The binder covers a patch of the target where an acidic helix face lies between a loop near the N-terminus and the end of another helix. The target is a phage tail lysozyme domain-containing protein from Eumetazoa, possibly a single domain of it, and the binder is a nanobody.

Target sequence: MLLTIIVFGLVAQHFLGCDADSPYTPKGKGGDVVADVVEMINSLGIFPNDHKFLCRVAWVESKYGVAPGTYRPSYYGGIWQVDAIGYRETVIQQGLRKYWDRIKERLHIDWEKTSWSDLEKPLYSGLAARLFLARIPAPIPADLTAQAQYWKKYYNTSAGKGTVQKFINDVKQATGCAA

Starting nanobody: EVQLLESGGGLVQAGDSLRLSCAASGRTSSILSMGWFRQAPGKEREFVAAISWSGGSTYYADSVKGRFTISRDNAKNTVYLQMNSLKPEDTAIYYCAAALYEARRSARRTWAYPYWGQGTQVTVSS

The predicted pose of the binder on its target:
């Protein structure tokens, strides 16, 4: 009778084949969907190696979308928590055109015609985050401490509530592609 | 735009072999992954096999591993599925699928492939 065996058996019977959410599933979550999104973005062949940074941001910002409040009324930033202003930068900055073209060519997404509410889909949240980062002239560093400083400076910014130490501590406890 | 056309299906007996072909046309130079899926009556479409361009990596469903082989011919933009030791439970419509990015982790997922053929019927009688 139960359609879901709660992780421990009974409820999941109705969700046998409980595959991870797809990158296109609205309000999708989990480490597997983040790993899938990062693989799809990396496979575009146009973004420099980010040294796991995109994975780490997904973990720090929302615990791969599992954190309470990731998906909330009137906020559409998704797993990577890209706010409305950050999203708008990704659709108006003409220096991003080569990335928009590649995304359209390979993923069939016309980025300029998306909306902020599309970021409830994991792939779109990840693309927005990666496009946002592509605007930054400074390359994404490989070292964890340098990444935390980079995240605080450019992604969370001085006005945000996160700290360099929070990023470091979160990543040290990460599982999946952020580890 | 990529178009895919499957061929090679038919009626065979258990234990026989068949070779399916999937000919790609259109923007074929952009294809970086191709796969085979199948759908039996009343069932969900399921993964069979996939091949990616990078390193020639191949992926197989457990139910066909050791019996089916996926291969490609880049000169003809064609992917093949050699199906040996066929069983009645292999009866299905077989679909070819393609992606313009390299699907590795996602190679087994239908959502990874934007392009699909119309399918070819394989029927295995006991």
């Amino acid at each position: 009778m139960l359609l879901t065996i709660i992780v421990f058996g009974l409820v999941a019977q109705h969700f046998l084949g409980c595959d991870a959410d797809s990158p296109y599933t609205p309000k999708g979550k989990g480490g597997d969907v983040v790993a899938d999104v990062v693989e799809m973005i990396n496979s575009l062949g146009i973004f420099p190696n980010d040294h796991k940074f995109l994975c780490r941001v997904a973990w720090v910002e929302s615990k791969y979308g599992v954190a309470p409040g990731t998906y909330r009324p009137s906020y559409y930033g998704g797993i990577w928590q890209v706010d409305a202003i950050g999203y708008r930068e990704t659709v108006i900055q003409q220096g991003l055109r080569k990335y928009w073209d590649r995304i359209k060519e390979r993923l069939h997404i016309d980025w300029e015609k998306t909306s902020w509410s599309d970021l409830e889909k994991p792939l779109y949240s990840g693309l927005a985050a990666r496009l946002f980062l592509a605007r930054i002239p400074a390359p994404i560093p490989a070292d964890l401490t340098a990444q935390a400083q980079y995240w605080k400076k450019y992604y969370n910014t001085s006005a945000g509530k996160g700290t360099v130490q929070k990023f470091i501590n979160d990543v040290k406890q990460a599982t999946g592609c952020a580890a | 735009e990529v178009q895919l056309l499957e061929s090679g299906g038919g009626l065979v007996q258990a234990g026989d072999s068949l070779r399916l072909s999937c000919a790609a046309s259109g923007r074929t130079s952009s294809i970086l992954s191709m796969g085979w899926f199948r759908q039996a009556p009343g069932k969900e479409r399921e993964f069979v096999a996939a091949i990616s361009w990078s390193g020639g990596s191949t992926y197989y469903a457990d139910s066909v591993k050791g019996r089916f082989t996926i291969s490609r011919d880049n000169a003809k933009n064609t992917v093949y599925l050699q199906m040996n030791s066929l069983k009645p439970e292999d009866t299905a419509i077989y679909y070819c699928a393609a992606a313009l990015y390299e699907a590795r982790r996602s190679a087994r997922r239908t959502w990874a492939y934007p392009y699909w053929g119309q399918g070819t019927q394989v029927t295995v009688s006991s």

All structures and binding outcomes here come from computed predictions, not measurements. Numbering runs sequentially along each chain, without an antibody scheme. Edited residues are always the nanobody's, and lie in CDR3 unless noted.

## Round 1

What does L100→V/S106→T/R109→T do to the starting design?

It brings a large predicted loss. Originally, L100 makes a backbone hydrogen bond to target R106, S106 hydrogen-bonds to target E39, and R109 forms a salt bridge with target D19. The variant cannot be placed reliably, so the cause remains open.

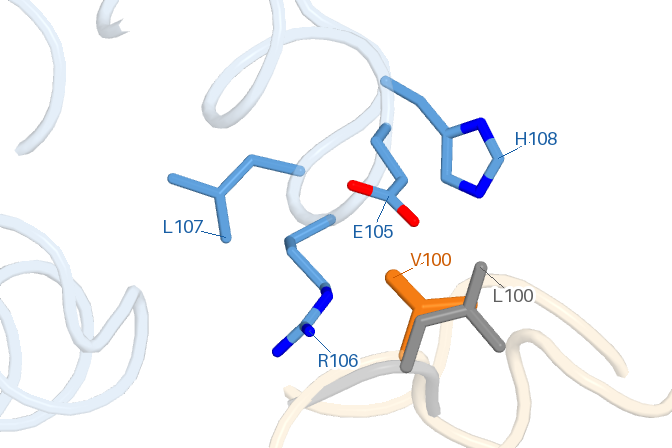
L100→V is shown with the old side chain gray, the new one orange, and target E105, R106, L107 and H108 blue. Here and below, any dashes link polar atoms that lie close in one sampled model; the text goes by what most predictions agree on, which may be fewer bonds.

## Round 2

How does R104→Y/R105→K/P114→S compare with the start?

Predicted affinity is far lower, with no dependable pose. R105 had formed salt bridges with target D32 and D36, while R104 grazed target E39 and P114 rested on target H108. Lysine keeps the charge but may not span both aspartates as arginine's broad tip does.

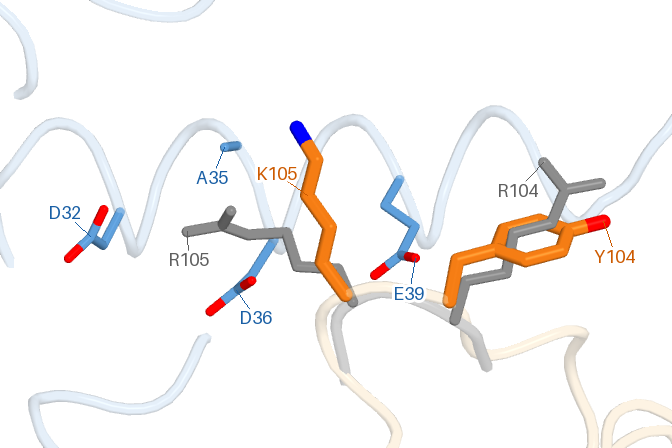
R105→K and R104→Y appear beside target D32, A35, D36 and E39.

## Round 3

What follows from R105→D/W111→F?

The pair is predicted to weaken binding greatly, and no clear pose emerges. Aspartate at 105 would face target D32 and D36, probably repelling them. W111 had lain against target S22, P23, Y24, D36 and M40, but the smaller ring's effect cannot be separated here.

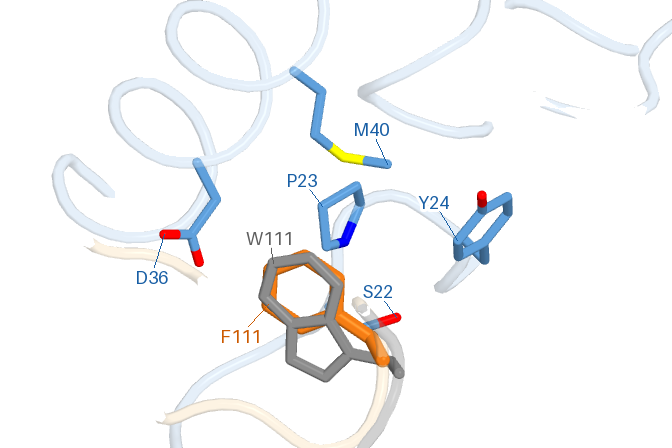
W111→F is drawn with target S22, P23, Y24, D36 and M40.

## Round 4

What does P114→N do alone?

Predicted affinity is about unchanged, and the start remains the running best. Proline rested on target H108, whereas asparagine only brushes it and target R106. The pose shifts, with changes that may cancel: binder L100 reaches target H108 and binder R104's backbone bonds to target E39, but binder Y101 leaves target L107.

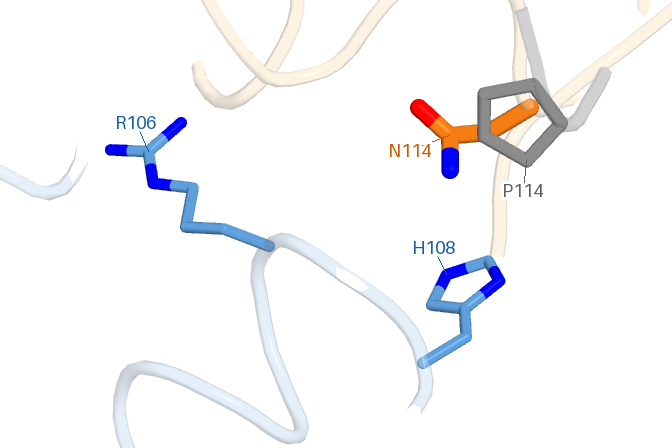
P114→N is shown near target R106 and H108.

## Round 5

How does L32→Q/L100→I/W111→K fare?

The predicted loss is large, and the pose uncertain. L32, in CDR1, had skimmed target R106, which L100 also contacted. Replacing W111 with lysine removes a broad ring from target P23 and M40, a plausible but unproven cause.

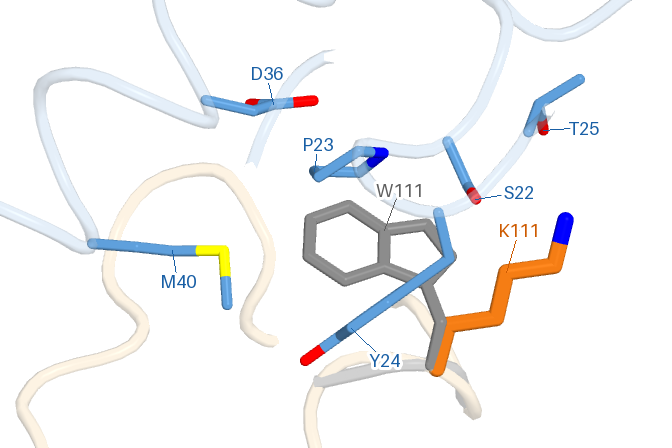
W111→K, laid onto the earlier pose, appears with target S22, P23, Y24, D36 and M40.

## Round 6

What comes of L100→S/Y101→W/P114→N?

This is a predicted gain, and the variant becomes the running best. Serine stays against target R106 and hydrogen-bonds to its backbone. Tryptophan keeps tyrosine's contacts with target M40, S43 and L107 and extends to E39, while N114 lies against target H108. Binder R104 and S106 add hydrogen bonds to target E39 and D36, respectively. Since P114→N alone was neutral, the other edits probably contribute, though neither is isolated.

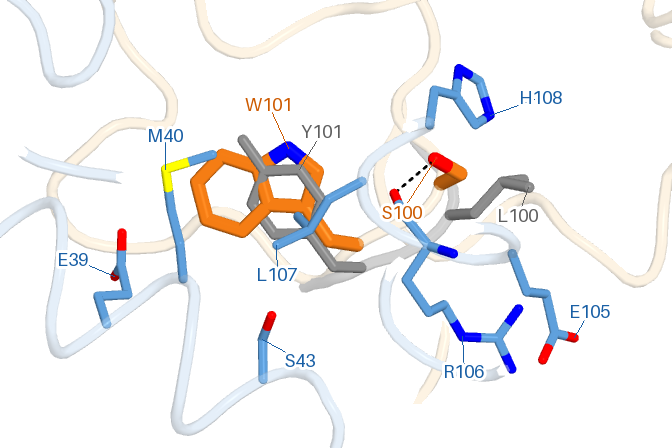
Y101→W and L100→S are shown among target E39, M40, S43, R106 and L107.

## Round 7

Where does W101→F/R105→T/W111→F leave predicted affinity?

It falls far below the running best. F101 no longer reaches target E39, and F111 trades target M40 for Y24. T105 hydrogen-bonds to target E39 but lacks arginine's salt bridges to D32 and D36. Target D36 also loses binder S106, and its new salt bridge with binder R109 apparently cannot compensate.

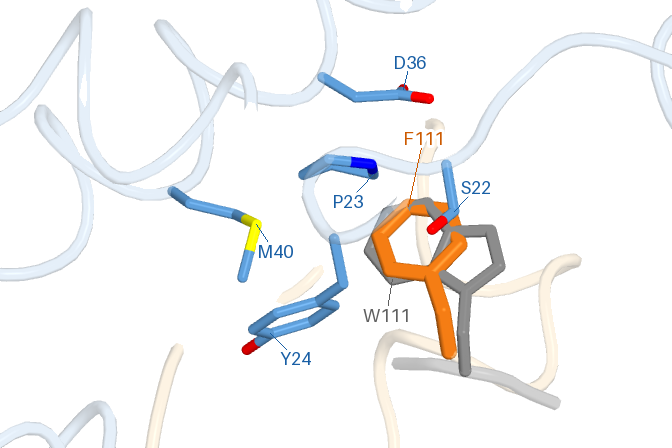
W111→F appears against target S22, P23, Y24, D36 and M40.

## Round 8

What is the effect of W111→F/Y115→V?

The pair is predicted to strengthen binding, and both edits are carried forward. F111 keeps target S22, P23 and D36, exchanging M40 for Y24. Valine gives up tyrosine's contact with target H108, which now hydrogen-bonds to binder N114. Phenylalanine thus seems acceptable at 111, suggesting that its companion edits drove the losses in rounds 3 and 7.

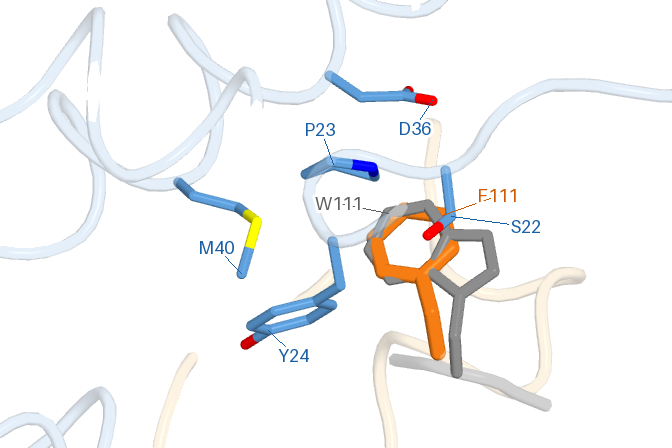
Target S22, P23, Y24, D36 and M40 are drawn around W111→F.

## Round 9

What happens with F111→M alone?

Predicted affinity is much lower, and the nanobody finds no convincing pose. The ring had rested on target S22, P23, Y24 and D36. Methionine is hydrophobic too, but flexible, so this surface seems to need a flat aromatic face.

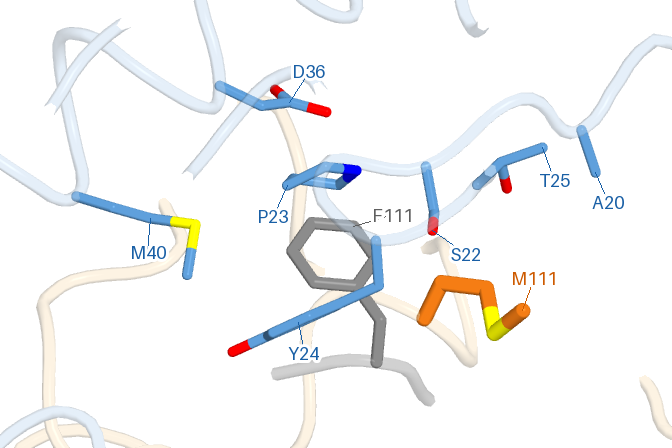
F111→M is shown with target S22, P23, Y24, D36 and M40.

## Round 10

How does the design respond to A103→M/R105→F/F111→L?

A large predicted loss follows, with no reliable placement. A103 had only grazed target E39. The likelier causes are removing the charge that paired with target D32 and D36 and the ring that covered target P23.

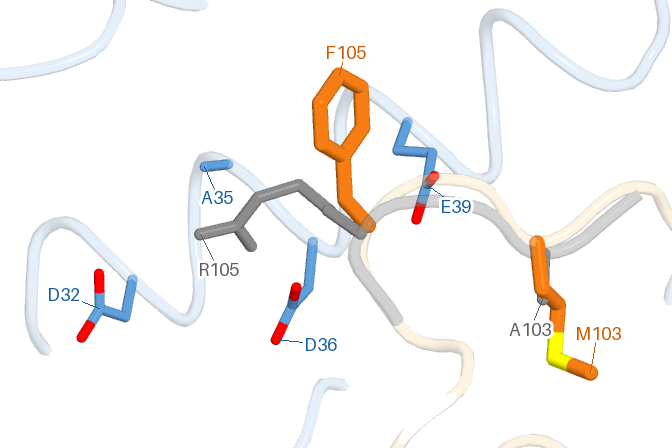
R105→F and A103→M, laid onto the earlier pose, appear beside target D32, A35, D36 and E39.

## Round 11

What does W101→E/E102→D/R105→K bring?

These edits are predicted to weaken binding sharply, leaving the pose unresolved. W101 had covered target E39, M40 and L107, an acidic and hydrophobic patch that probably suits glutamate poorly. Lysine again replaces the bridging arginine, while E102 had only slight contact with target S43.

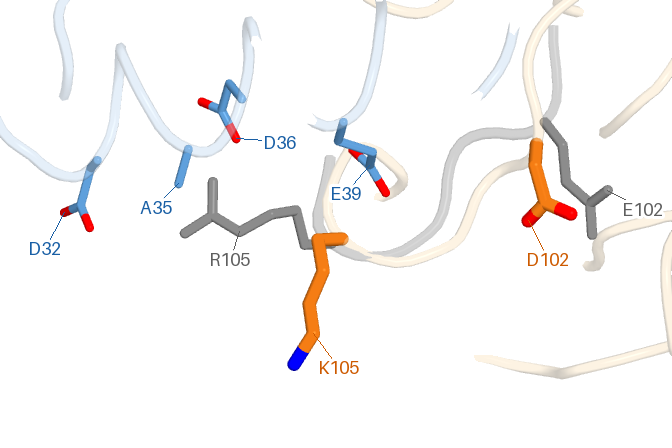
R105→K and E102→D are overlaid on the earlier pose, with target D32, A35, D36 and E39.

## Round 12

How does R104→Y/R105→G compare with the running best?

Its predicted affinity is far lower, and no trustworthy pose results. R104 had bonded to target E39 through its backbone, which tyrosine could also do. Glycine at 105 has no side chain to offer target D32 and D36, making it the stronger suspect.

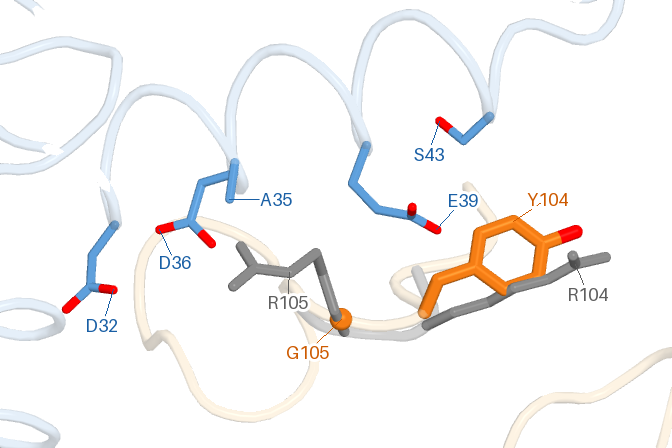
R105→G and R104→Y are shown with target D32, A35, D36, E39 and S43.

## Round 13

What results from E102→W/R109→T?

The result is a large predicted loss, without a settled pose. R109 had hydrogen-bonded to the backbone of target A20, and E102 had brushed target S43. Threonine may lack the reach and charge for this acidic region, consistent with round 1, though tryptophan's bulk could also matter.

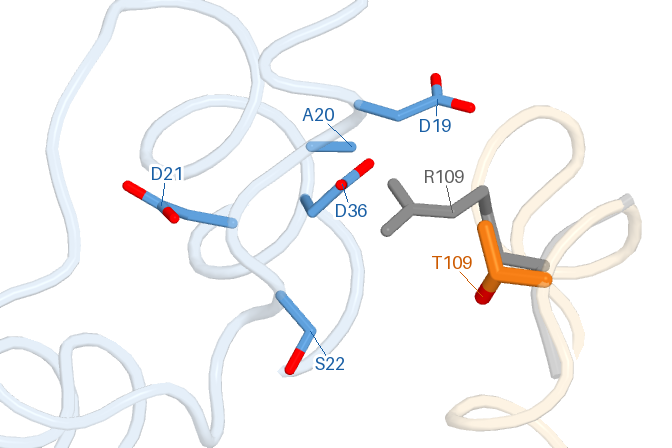
R109→T, laid onto the earlier pose, is drawn with target D19, A20, D21, S22 and D36.

## Round 14

What does A103→P do alone?

Predicted affinity is higher, and proline joins the running best. Both residues merely skim target E39, so contacts do not explain the gain. Proline may stiffen CDR3 in a suitable shape.

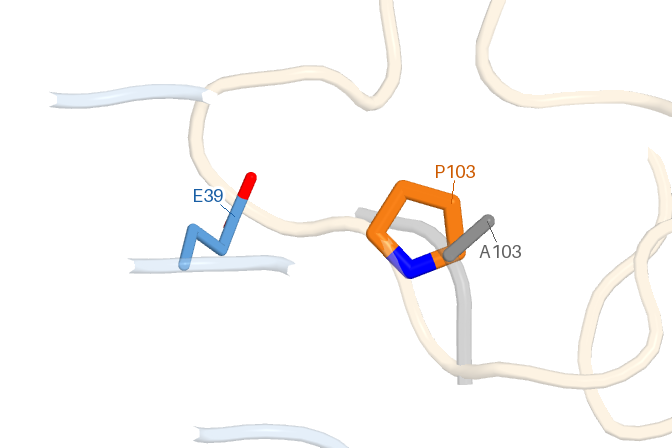
A103→P is shown beside target E39.

## Round 15

How does W101→H/R105→Y fare?

It is predicted to weaken binding severely, and its placement is uncertain. Histidine offers less surface than tryptophan to target E39, M40, S43 and L107, and tyrosine cannot form arginine's salt bridges with target D32 and D36. Either edit could be responsible.

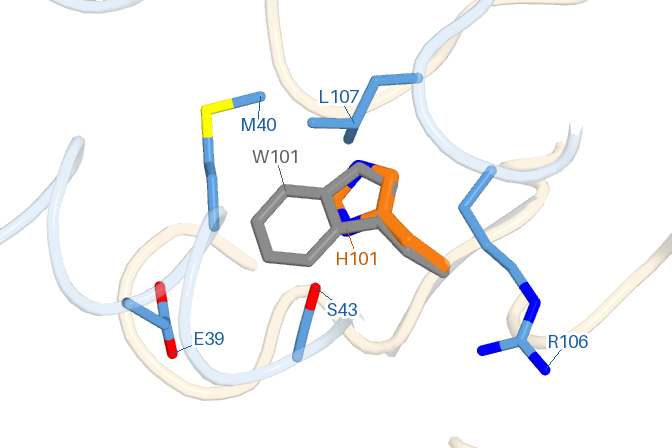
W101→H, laid onto the earlier pose, appears with target E39, M40, S43, R106 and L107.

## Round 16

What follows from S100→L/R105→T/T110→L?

Predicted affinity drops steeply. Leucine at 100 still touches target R106 but lacks serine's hydrogen bonds to it and to target H108. T105 loses arginine's hold on the acidic helix, and position 110 makes no lasting contact either way. The pose shifts, drawing binder W101 off target S43 and L107 and bringing binder R27 near the like-charged target R106.

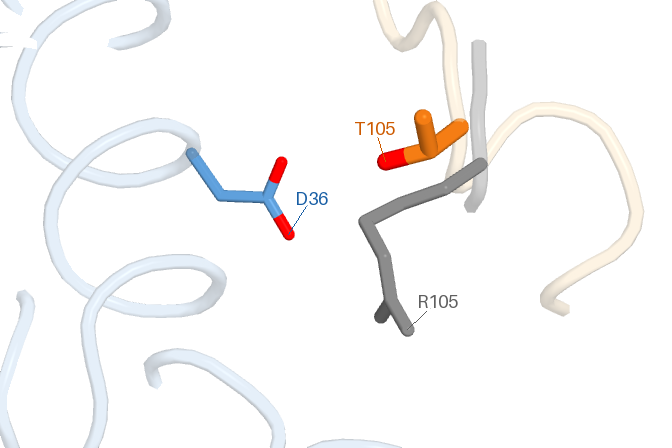
R105→T is shown near target D36, with the old binder laid onto the new pose.

## What the target wants

The best design overall comes from round 14 and carries L100→S/Y101→W/A103→P/W111→F/P114→N/Y115→V. Its predicted affinity is far higher than the start's, and its interface is modelled with confidence.

Final nanobody: EVQLLESGGGLVQAGDSLRLSCAASGRTSSILSMGWFRQAPGKEREFVAAISWSGGSTYYADSVKGRFTISRDNAKNTVYLQMNSLKPEDTAIYYCAAASWEPRRSARRTFAYNVWGQGTQVTVSS

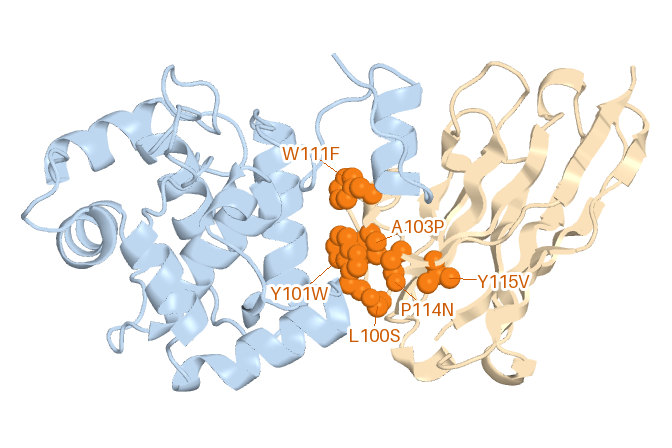
The whole final complex shows the target in pale blue and the binder in pale orange, with side chains that differ from the start as orange spheres.

The predictions favor a CDR3 that combines positive charge with aromatic rings. Binder R105 pairs with target D32 and D36, and binder R109 reaches target D36 and the backbone of A20. Every variant replacing either arginine shows a large predicted loss, although neither is edited alone. The favored rings are tryptophan at binder 101, over target M40 and L107, and phenylalanine or tryptophan at binder 111, against target S22 and P23.

Small polar binder residues complete the interface: S106 bonds to target D36 and E39, S100 to target R106 and H108, and N114 to target H108. Proline is favored at binder 103. The predictions argue against replacing the arginines, even with lysine at 105, against smaller or acidic residues at 101, and, most directly, against a non-aromatic side chain at 111.